Client: The target is Colicin D immunity protein domain-containing protein: MQELLQSFLEDEISDQEFYDGIIDFVYSFNIRSGEYECNRFVIKKMDHLNFIIFDEYVIDDKREIHNSVSIHKNKFIKLVNEFAKKQGIIIRSSF

The starting antibody Fv is: VH: QVQLVQSGAEVKKPGASVKVSCKAFGYYFGFSLMHWVRQAPGQGLEWVGWINAFSGETKYAQKFQGRVTMTRDTSISTAYMELSRLRSDDTAVYYCARLRFAPIDGNGQVWGQGTMVTVSS VL: DIQMTQSPSSVSASVGDRVTIACRASQDIGIALNWYQQRPGKAPQLLIYAADNLGSGVPSRFSGSGSGTDFTLTINSLQPEDFATYYCQQKIYHIVTFGGGTKLEIK

Predicted complex (target, then binder):
């Protein structure tokens, strides 16, 4: 589980533009649910507070959730921001 | 029925620009990447770049940096690729494509029909 | 950028033959390697994804293997419809790279 989130951060939080797109999706008031396509991972917004991160490199025939992580918005943002800060990315602290 | 439909063939002079459109059907365009890939006659596939339909962010292959601009209009589920300062070696078929890594049941791997761009004096 | 070296550039073979096509990445890409088949005048079609998973509707005579830097596509009993060009493709770190292609021709 922690390994999946670390891989997500390393593969997807690569520069300011990728960070901004992900954070905009996570914070969006107008987007209540949906899937955001990253390079390797998919971020599924279940509702305003609950997300599932899928690792597309772990494959099954039906694309069932079995290498994925459920995460609360606040914890997800915290992890993304901590990693982004180490990469020199300008952090968006609130909407 | 996931489908990508591209604009028609173009004939251009060297130094001109071309803008190819790609309309998406059968999936939610607004949270997806759209890739552009070209193929010169008798040659291999060459990735041009992608656009993130949600954010508008782009990533271009180094070869095209400075000559290519990708845009989109999410209200009509359409992506665009503009290539400027055309040369004869830009003659190619240009494809738009959805290239998710794990494309279960065809939803993540879809190619447009291709747009032939011919650059000749 | 990651370079994808595909070999051979062409193969001449007969119906019923077994053909092997190689693809090498300039750095470790894990299993982030797809194979495409392209028939003349058509868009490419996914054949193998994540190194060894058959795409939808792809015949079992196709198989893929490898991880890291070295990957192989195998066709175990060539059929007339298999004479096409094959491309490997990686997608890691937001960059896509195709191999140079392998043209499979009838002998």
């Amino acid at each position: 589980m922690q390994e999946l989130l670390q891989s997500f951060l390393e593969d997807e939080i690569s520069d300011q533009e990728f960070y901004d797109g992900i954070i905009d999706f996570v914070y969006s008031f107008n987007i209540r649910s949906g899937e955001y396509e990253c390079n390797r991972f998919v971020i599924k917004k279940m509702d305003h507070l609950n997300f599932i991160i899928f690792d597309e490199y772990v494959i099954d025939d039906k694309r069932e959730i079995h290498n994925s992580v459920s995460i609360h918005k606040n914890k997800f943002i915290k992890l993304v921001n901590e990693f982004a800060k180490k990469q020199g990315i300008i952090i968006r602290s609130s909407f | 029925q996931v489908q990508l439909v591209q604009s028609g063939a173009e004939v251009k002079k060297p130094g001109a620009s071309v803008k190819v459109s790609c309309k998406a059907f059968g999936y939610y365009f607004g949270f997806s990447l759209m890739h552009w890939v070209r193929q010169a006659p008798g040659q291999g596939l060459e990735w041009v770049g992608w656009i993130n339909a949600f954010s508008g962010e782009t990533k271009y292959a180094q070869k095209f940096q400075g000559r290519v601009t990708m845009t989109r209009d999410t209200s009509i589920s359409t992506a665009y690729m503009e290539l400027s300062r055309l040369r004869s070696d830009d003659t190619a078929v240009y494809y738009c494509a959805r290239l998710r890594f794990a494309p279960i049941d065809g939803n993540g791997q879809v190619w447009g029909q291709g747009t032939m761009v011919t650059v000749s004096s | 950028d990651i370079q994808m070296t595909q070999s051979p550039s062409s193969v001449s073979a007969s119906v019923g033959d077994r053909v092997t096509i190689a693809c090498r990445a300039s750095q470790d890409i894990g299993i982030a390697l797809n194979w495409y088949q392209q028939r003349p005048g058509k868009a490419p079609q996914l054949l193998i994804y994540a190194a060894d998973n058959l795409g939808s509707g792809v015949p079992s005579r196709f198989s893929g293997s490898g991880s890291g830097t070295d990957f192989t596509l195998t066709i175990n009993s060539l059929q007339p419809e298999d004479f096409a060009t094959y491309y490997c493709q990686q997608k890691i770190y937001h960059i896509v790279t195709f191999g140079g292609g392998t043209k499979l021709e009838i002998k």

Consultant: All structures and binding effects here come from computed models of the complex, not from measurements.

Client: Numbering each chain sequentially, what does H to G at position 94 do in light CDR-L3?

Consultant: Predicted binding is about the same. Light H94 hydrogen bonds to the target's D11 backbone and E12, and lies against E12, F18 and N39. Glycine only grazes target N39, while heavy I104 gains contact with target F54. The histidine seems dispensable in this setting, but the starting design remains the running best.

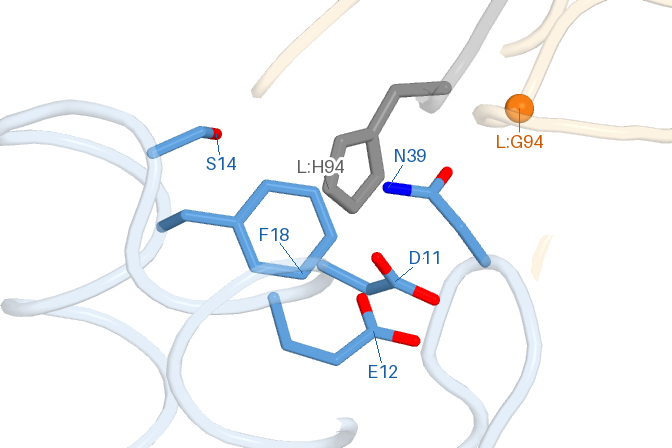
Light H to G at position 94, with the old side chain gray, the new residue orange, and target D11, E12, F18 and N39 blue. Here and below, any dashes link polar atoms that lie close in one sampled model; some don't hold up in repeat predictions, and the text doesn't count them.

Client: What about K to D at position 59, in heavy CDR-H2?

Consultant: That is predicted to destabilize the complex greatly. The lysine only brushes target D15 and F18, and the aspartate variant cannot be placed reliably. Putting a negative charge near D15 may create repulsion.

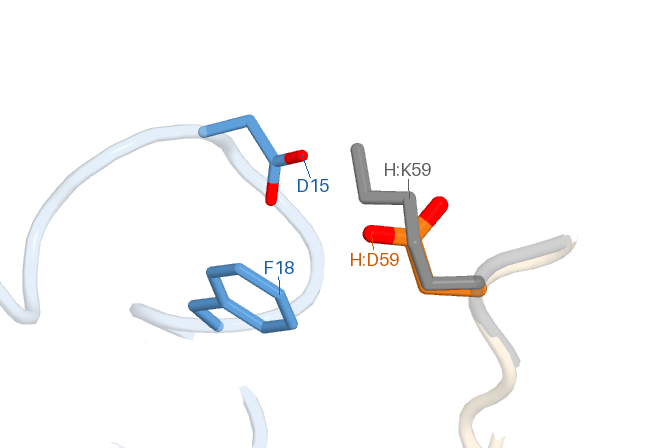
Heavy K to D at position 59, laid onto the earlier design's pose, near target D15 and F18.

Client: And F to L at position 54, in the same heavy loop?

Consultant: Predicted binding is much weaker. Heavy F54 rests against target D24, F25, I31 and Y36, a largely hydrophobic patch. Leucine yields no trustworthy binding arrangement. It is hydrophobic too, so the patch may need the breadth of an aromatic ring.

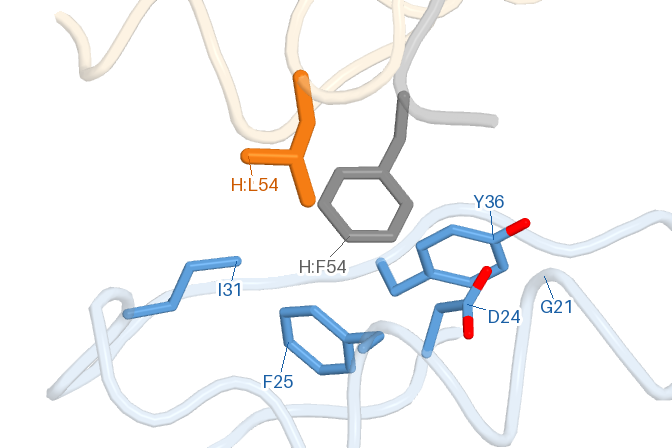
Heavy F to L at position 54, with target D24, F25, I31 and Y36.

Client: How does heavy F to N at position 54 fare?

Consultant: It is predicted to destabilize the complex severely, and the variant's position on the target is uncertain. A small polar amide is probably a poor replacement for a ring lying against target F25, I31 and Y36.

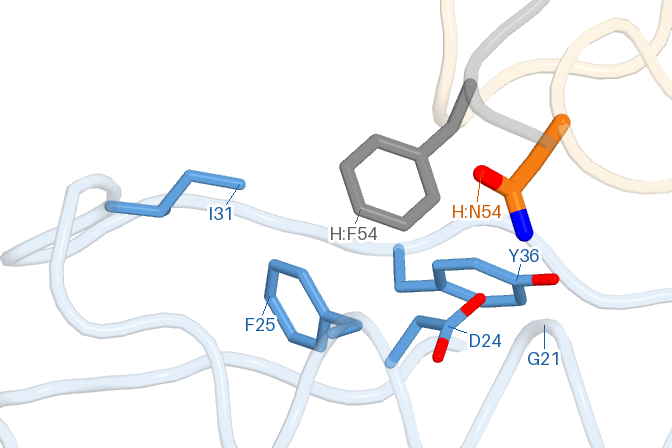
Heavy F to N at position 54, beside target D24, F25, I31 and Y36.

Client: In heavy CDR-H3, what follows from R to W at position 100?

Consultant: Much weaker predicted binding. Heavy R100 forms salt bridges with target E35 and E56 and leans on E37. With tryptophan, no dependable pose emerges. Its bulky, neutral ring presumably cannot replace a positive charge among these glutamates.

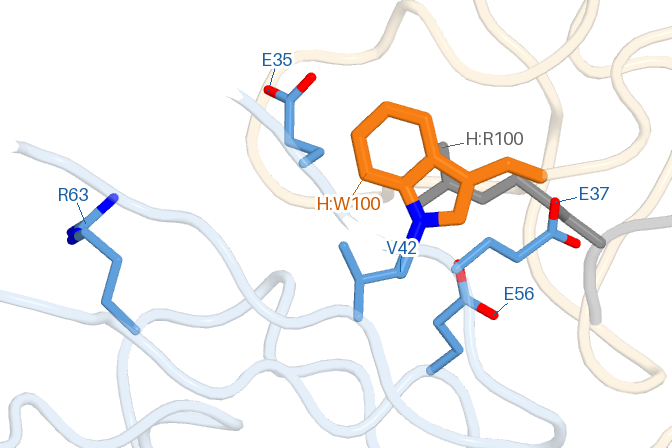
Heavy R to W at position 100, with target E35, E37, V42 and E56.

Client: And heavy R to P at position 100?

Consultant: This substitution is also predicted to destabilize the complex greatly, leaving no clear binding geometry. Proline cannot make arginine's salt bridges to target E35 and E56, and it may additionally constrain the loop's backbone.

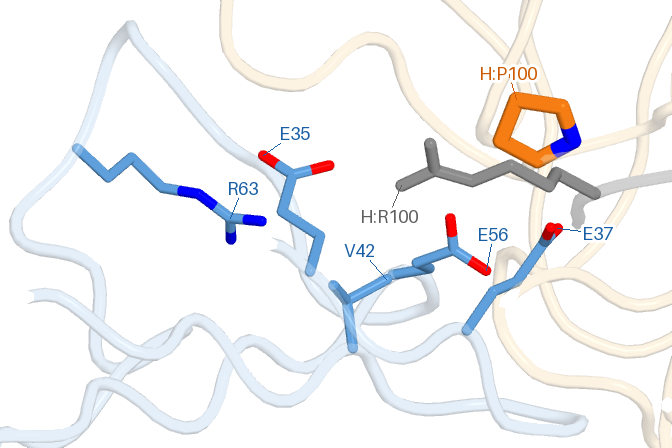
Heavy R to P at position 100, near target E35, E37, V42 and E56.

Client: Back in the light chain, what about H to N at position 94?

Consultant: Predicted binding is essentially unchanged. Asparagine gives up the hydrogen bonds to target D11 and E12, makes one to the C38 backbone, and still touches N39. Light Y93 picks up contacts with target D11 and N39, while light K91 loses N39 and heavy W50 loses target F18. These gains and losses may cancel. The starting design stays the running best.

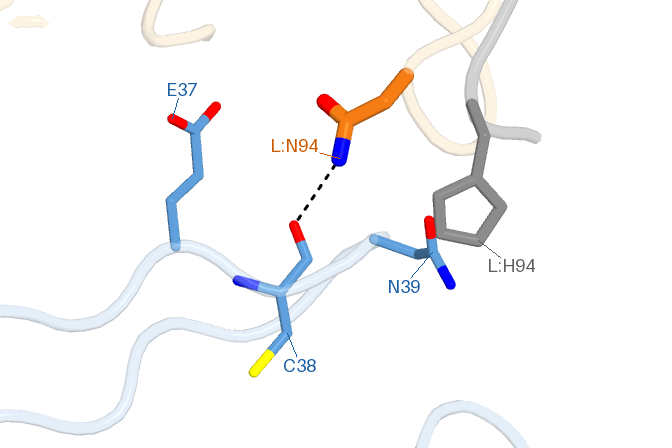
Light H to N at position 94, with the old binder laid onto the new pose, beside target E37, C38 and N39.

Client: What does F to I at position 101 do in heavy CDR-H3?

Consultant: Predicted binding is much stronger. Like phenylalanine, isoleucine sits against target E56 and Y57, but its backbone also hydrogen bonds to E56. Heavy L33, heavy R100 and light A50 gain packing against target C38, E56 and Y57, respectively, although some light chain contacts go, including Y49 with target I59. The smaller, branched side chain may let the loop settle more snugly. This variant becomes the running best.

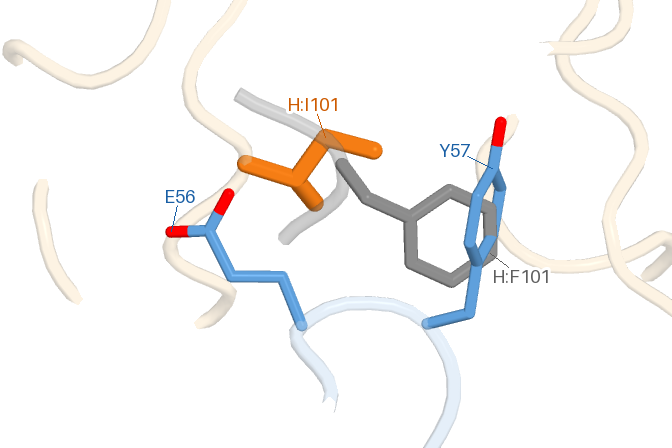
Heavy F to I at position 101, with the old binder laid onto the new pose, beside target E56 and Y57.

Client: On that background, how about L to K at position 33, in heavy CDR-H1?

Consultant: The complex is predicted to be strongly destabilized. Leucine touches target E37, C38 and N39, and its backbone hydrogen bonds to E37. Lysine keeps most of this and adds a bond to the C38 backbone, but loses N39. Elsewhere, a salt bridge from heavy K59 to target D15 disappears, as do contacts of light I92 and Y93 with target R40 and D11. The local changes hardly explain so large a drop, so these wider losses may contribute.

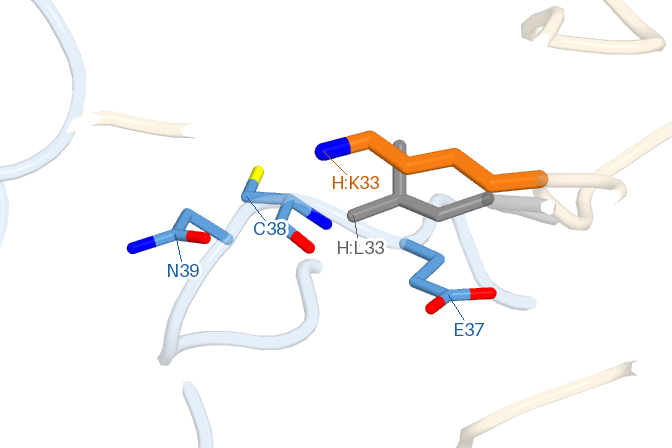
Heavy L to K at position 33, with target E37, C38 and N39.

Client: What does light H to N at position 94 do with heavy I101 present?

Consultant: Here predicted binding is weaker. In the running best, the histidine hydrogen bonds to the target's D11 backbone and touches D11, E12 and S14. Asparagine bonds to the target's C38 backbone instead, and the antibody shifts. Heavy R98 and R100 gain salt bridges, but heavy F31 and L33 lose some packing. A substitution that is neutral in one background can apparently be costly in another.

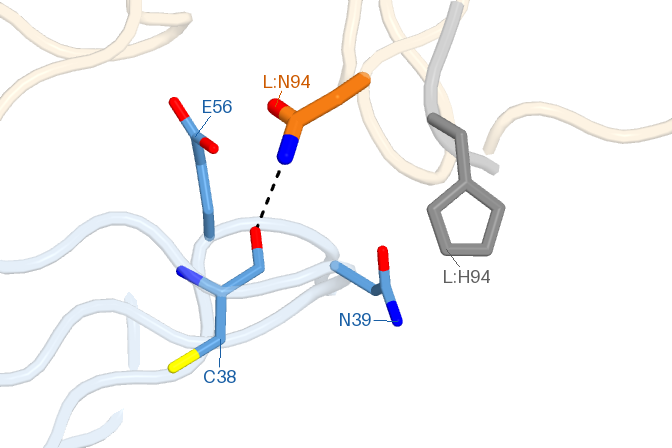
Light H to N at position 94, with the old binder laid onto the new pose, near target C38, N39 and E56.

Client: What about heavy R to L at position 100?

Consultant: Predicted binding is far weaker. Leucine still contacts target E35, E37 and V42, but the salt bridges to E35 and E56 are gone and the antibody sits differently. Hydrophobic contact seems unable to stand in for charge pairing here.

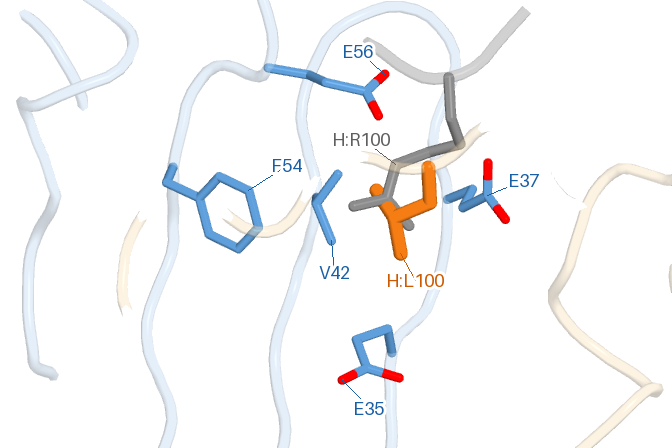
Heavy R to L at position 100, among target E35, E37, V42 and E56.

Client: And W to T at position 50, in heavy CDR-H2?

Consultant: It is predicted to destabilize the complex sharply. In the running best, heavy W50 hydrogen bonds to target N39, whereas the threonine variant has no reliable placement. The much shorter side chain probably cannot reach N39 and may leave a cavity.

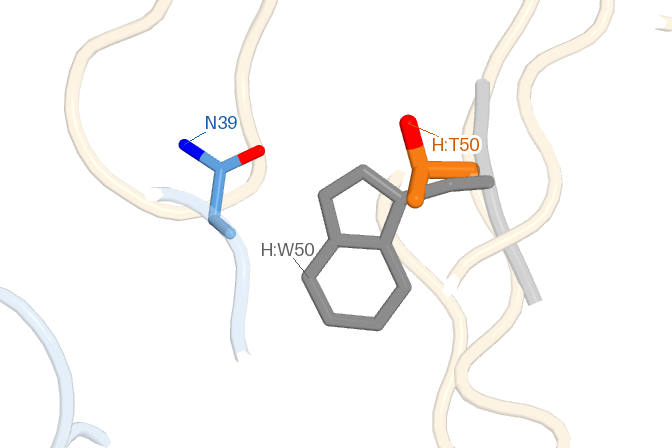
Heavy W to T at position 50, laid onto the earlier design's pose, beside target N39.

Client: In the same heavy loop, what comes of E to A at position 57?

Consultant: That is predicted to stabilize the complex. The glutamate lies against target E17 and F18, with its negative charge close to D15. Alanine keeps both contacts without the charge, which likely relieves repulsion. Nearby, heavy N52 moves its hydrogen bond from target Y36 to the E37 backbone, and heavy K59 settles against target F18. This variant, which retains heavy I101, is now the running best.

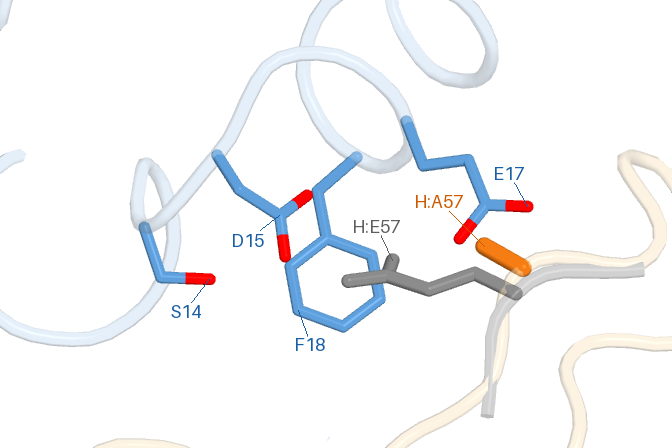
Heavy E to A at position 57, with target S14, D15, E17 and F18.

Client: How does I to L at position 104 fare in heavy CDR-H3?

Consultant: Predicted binding barely moves. Neither residue touches the target consistently, which may be why the swap matters little, even though light K91 gains contact with target N39. The substitution is not carried forward.

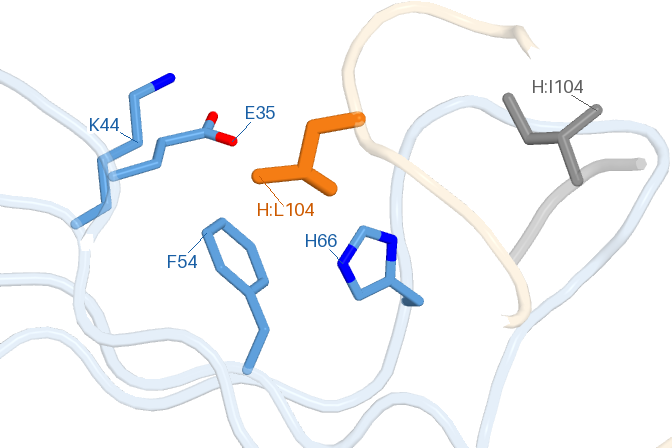
Heavy I to L at position 104, with the old binder laid onto the new pose, and target E35, K44, F54 and H66.

Client: What about heavy I to Y at position 101?

Consultant: Predicted binding is weaker. Tyrosine still lies against target E56 and Y57 and adds a hydrogen bond to Y57, but the bond from its own backbone to E56 is missing. Phenylalanine lacks that bond too, suggesting that an aromatic ring here holds the backbone in a less favorable position. Heavy I101 stays.

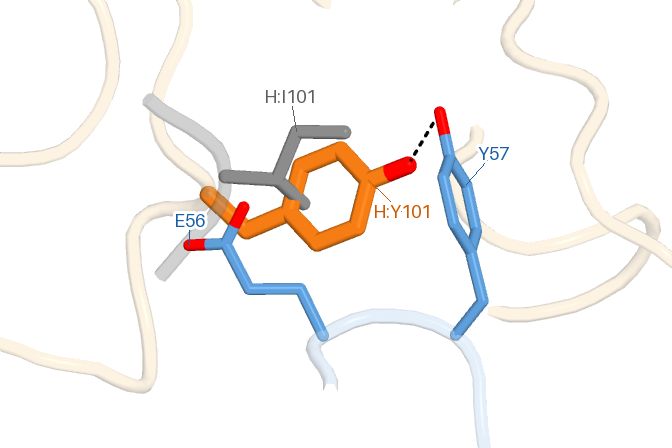
Heavy I to Y at position 101, beside target E56 and Y57.

Client: And heavy R to G at position 100?

Consultant: The complex is predicted to be greatly destabilized. In the running best, the arginine forms salt bridges with target E35, E37 and E56. Glycine scarcely reaches E37 and E56, and light K91 loses its backbone hydrogen bond to target Y57. As with tryptophan, proline and leucine, the missing positive charge is the likely cause.

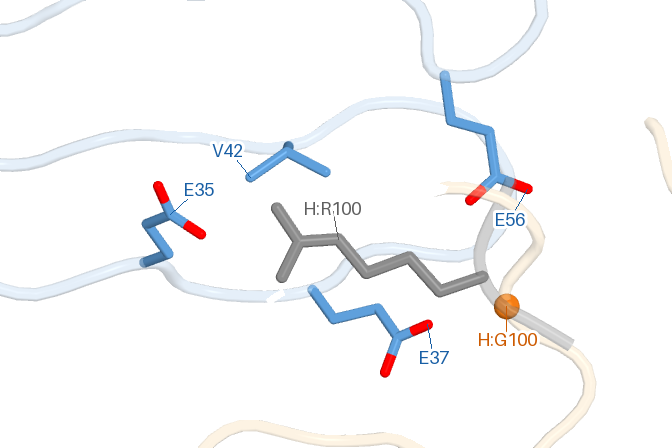
Heavy R to G at position 100, with target E35, E37, V42 and E56.

Client: Which design is best overall?

Consultant: The one with two heavy chain substitutions, F to I at position 101 and E to A at position 57. Its predicted binding is much stronger than the starting design's, and its interface is modelled with confidence. Its sequence is: VH: QVQLVQSGAEVKKPGASVKVSCKAFGYYFGFSLMHWVRQAPGQGLEWVGWINAFSGATKYAQKFQGRVTMTRDTSISTAYMELSRLRSDDTAVYYCARLRIAPIDGNGQVWGQGTMVTVSS VL: DIQMTQSPSSVSASVGDRVTIACRASQDIGIALNWYQQRPGKAPQLLIYAADNLGSGVPSRFSGSGSGTDFTLTINSLQPEDFATYYCQQKIYHIVTFGGGTKLEIK

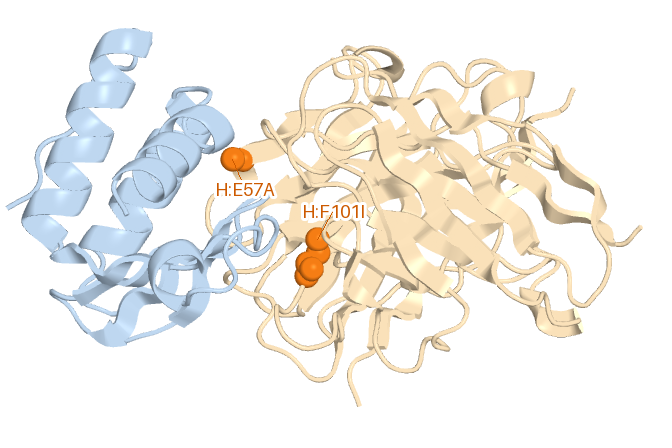
The whole final complex, with the target pale blue, the binder pale orange, and the changed side chains, heavy A57 and I101, as orange spheres.

Client: So what does this target want from a binder?

Consultant: The predictions favor respecting its acidic surface. That means arginine at heavy 100 facing target E35, E37 and E56, supported by heavy R98, with a small neutral residue at heavy 57 and lysine at heavy 59 near target D15 and F18.

They also favor matching shape to each patch. Phenylalanine suits heavy 54, against target F25, I31 and Y36, and tryptophan suits heavy 50, by target F18 and N39. Heavy 101 does best with branched isoleucine against target E56 and Y57, and heavy 33 with leucine along target E37 and N39. Heavy F31 and light K91 add backbone hydrogen bonds to target E37 and Y57, though their side chain preferences are untested. Histidine is the safer choice at light 94 once heavy I101 is present.

The predictions argue against acidic residues near target D15, uncharged replacements at heavy 100, smaller side chains at heavy 50 or 54, and aromatic rings at heavy 101. They also disfavor lysine at heavy 33: even on an acidic target, positive charge appears to help only where it is well placed.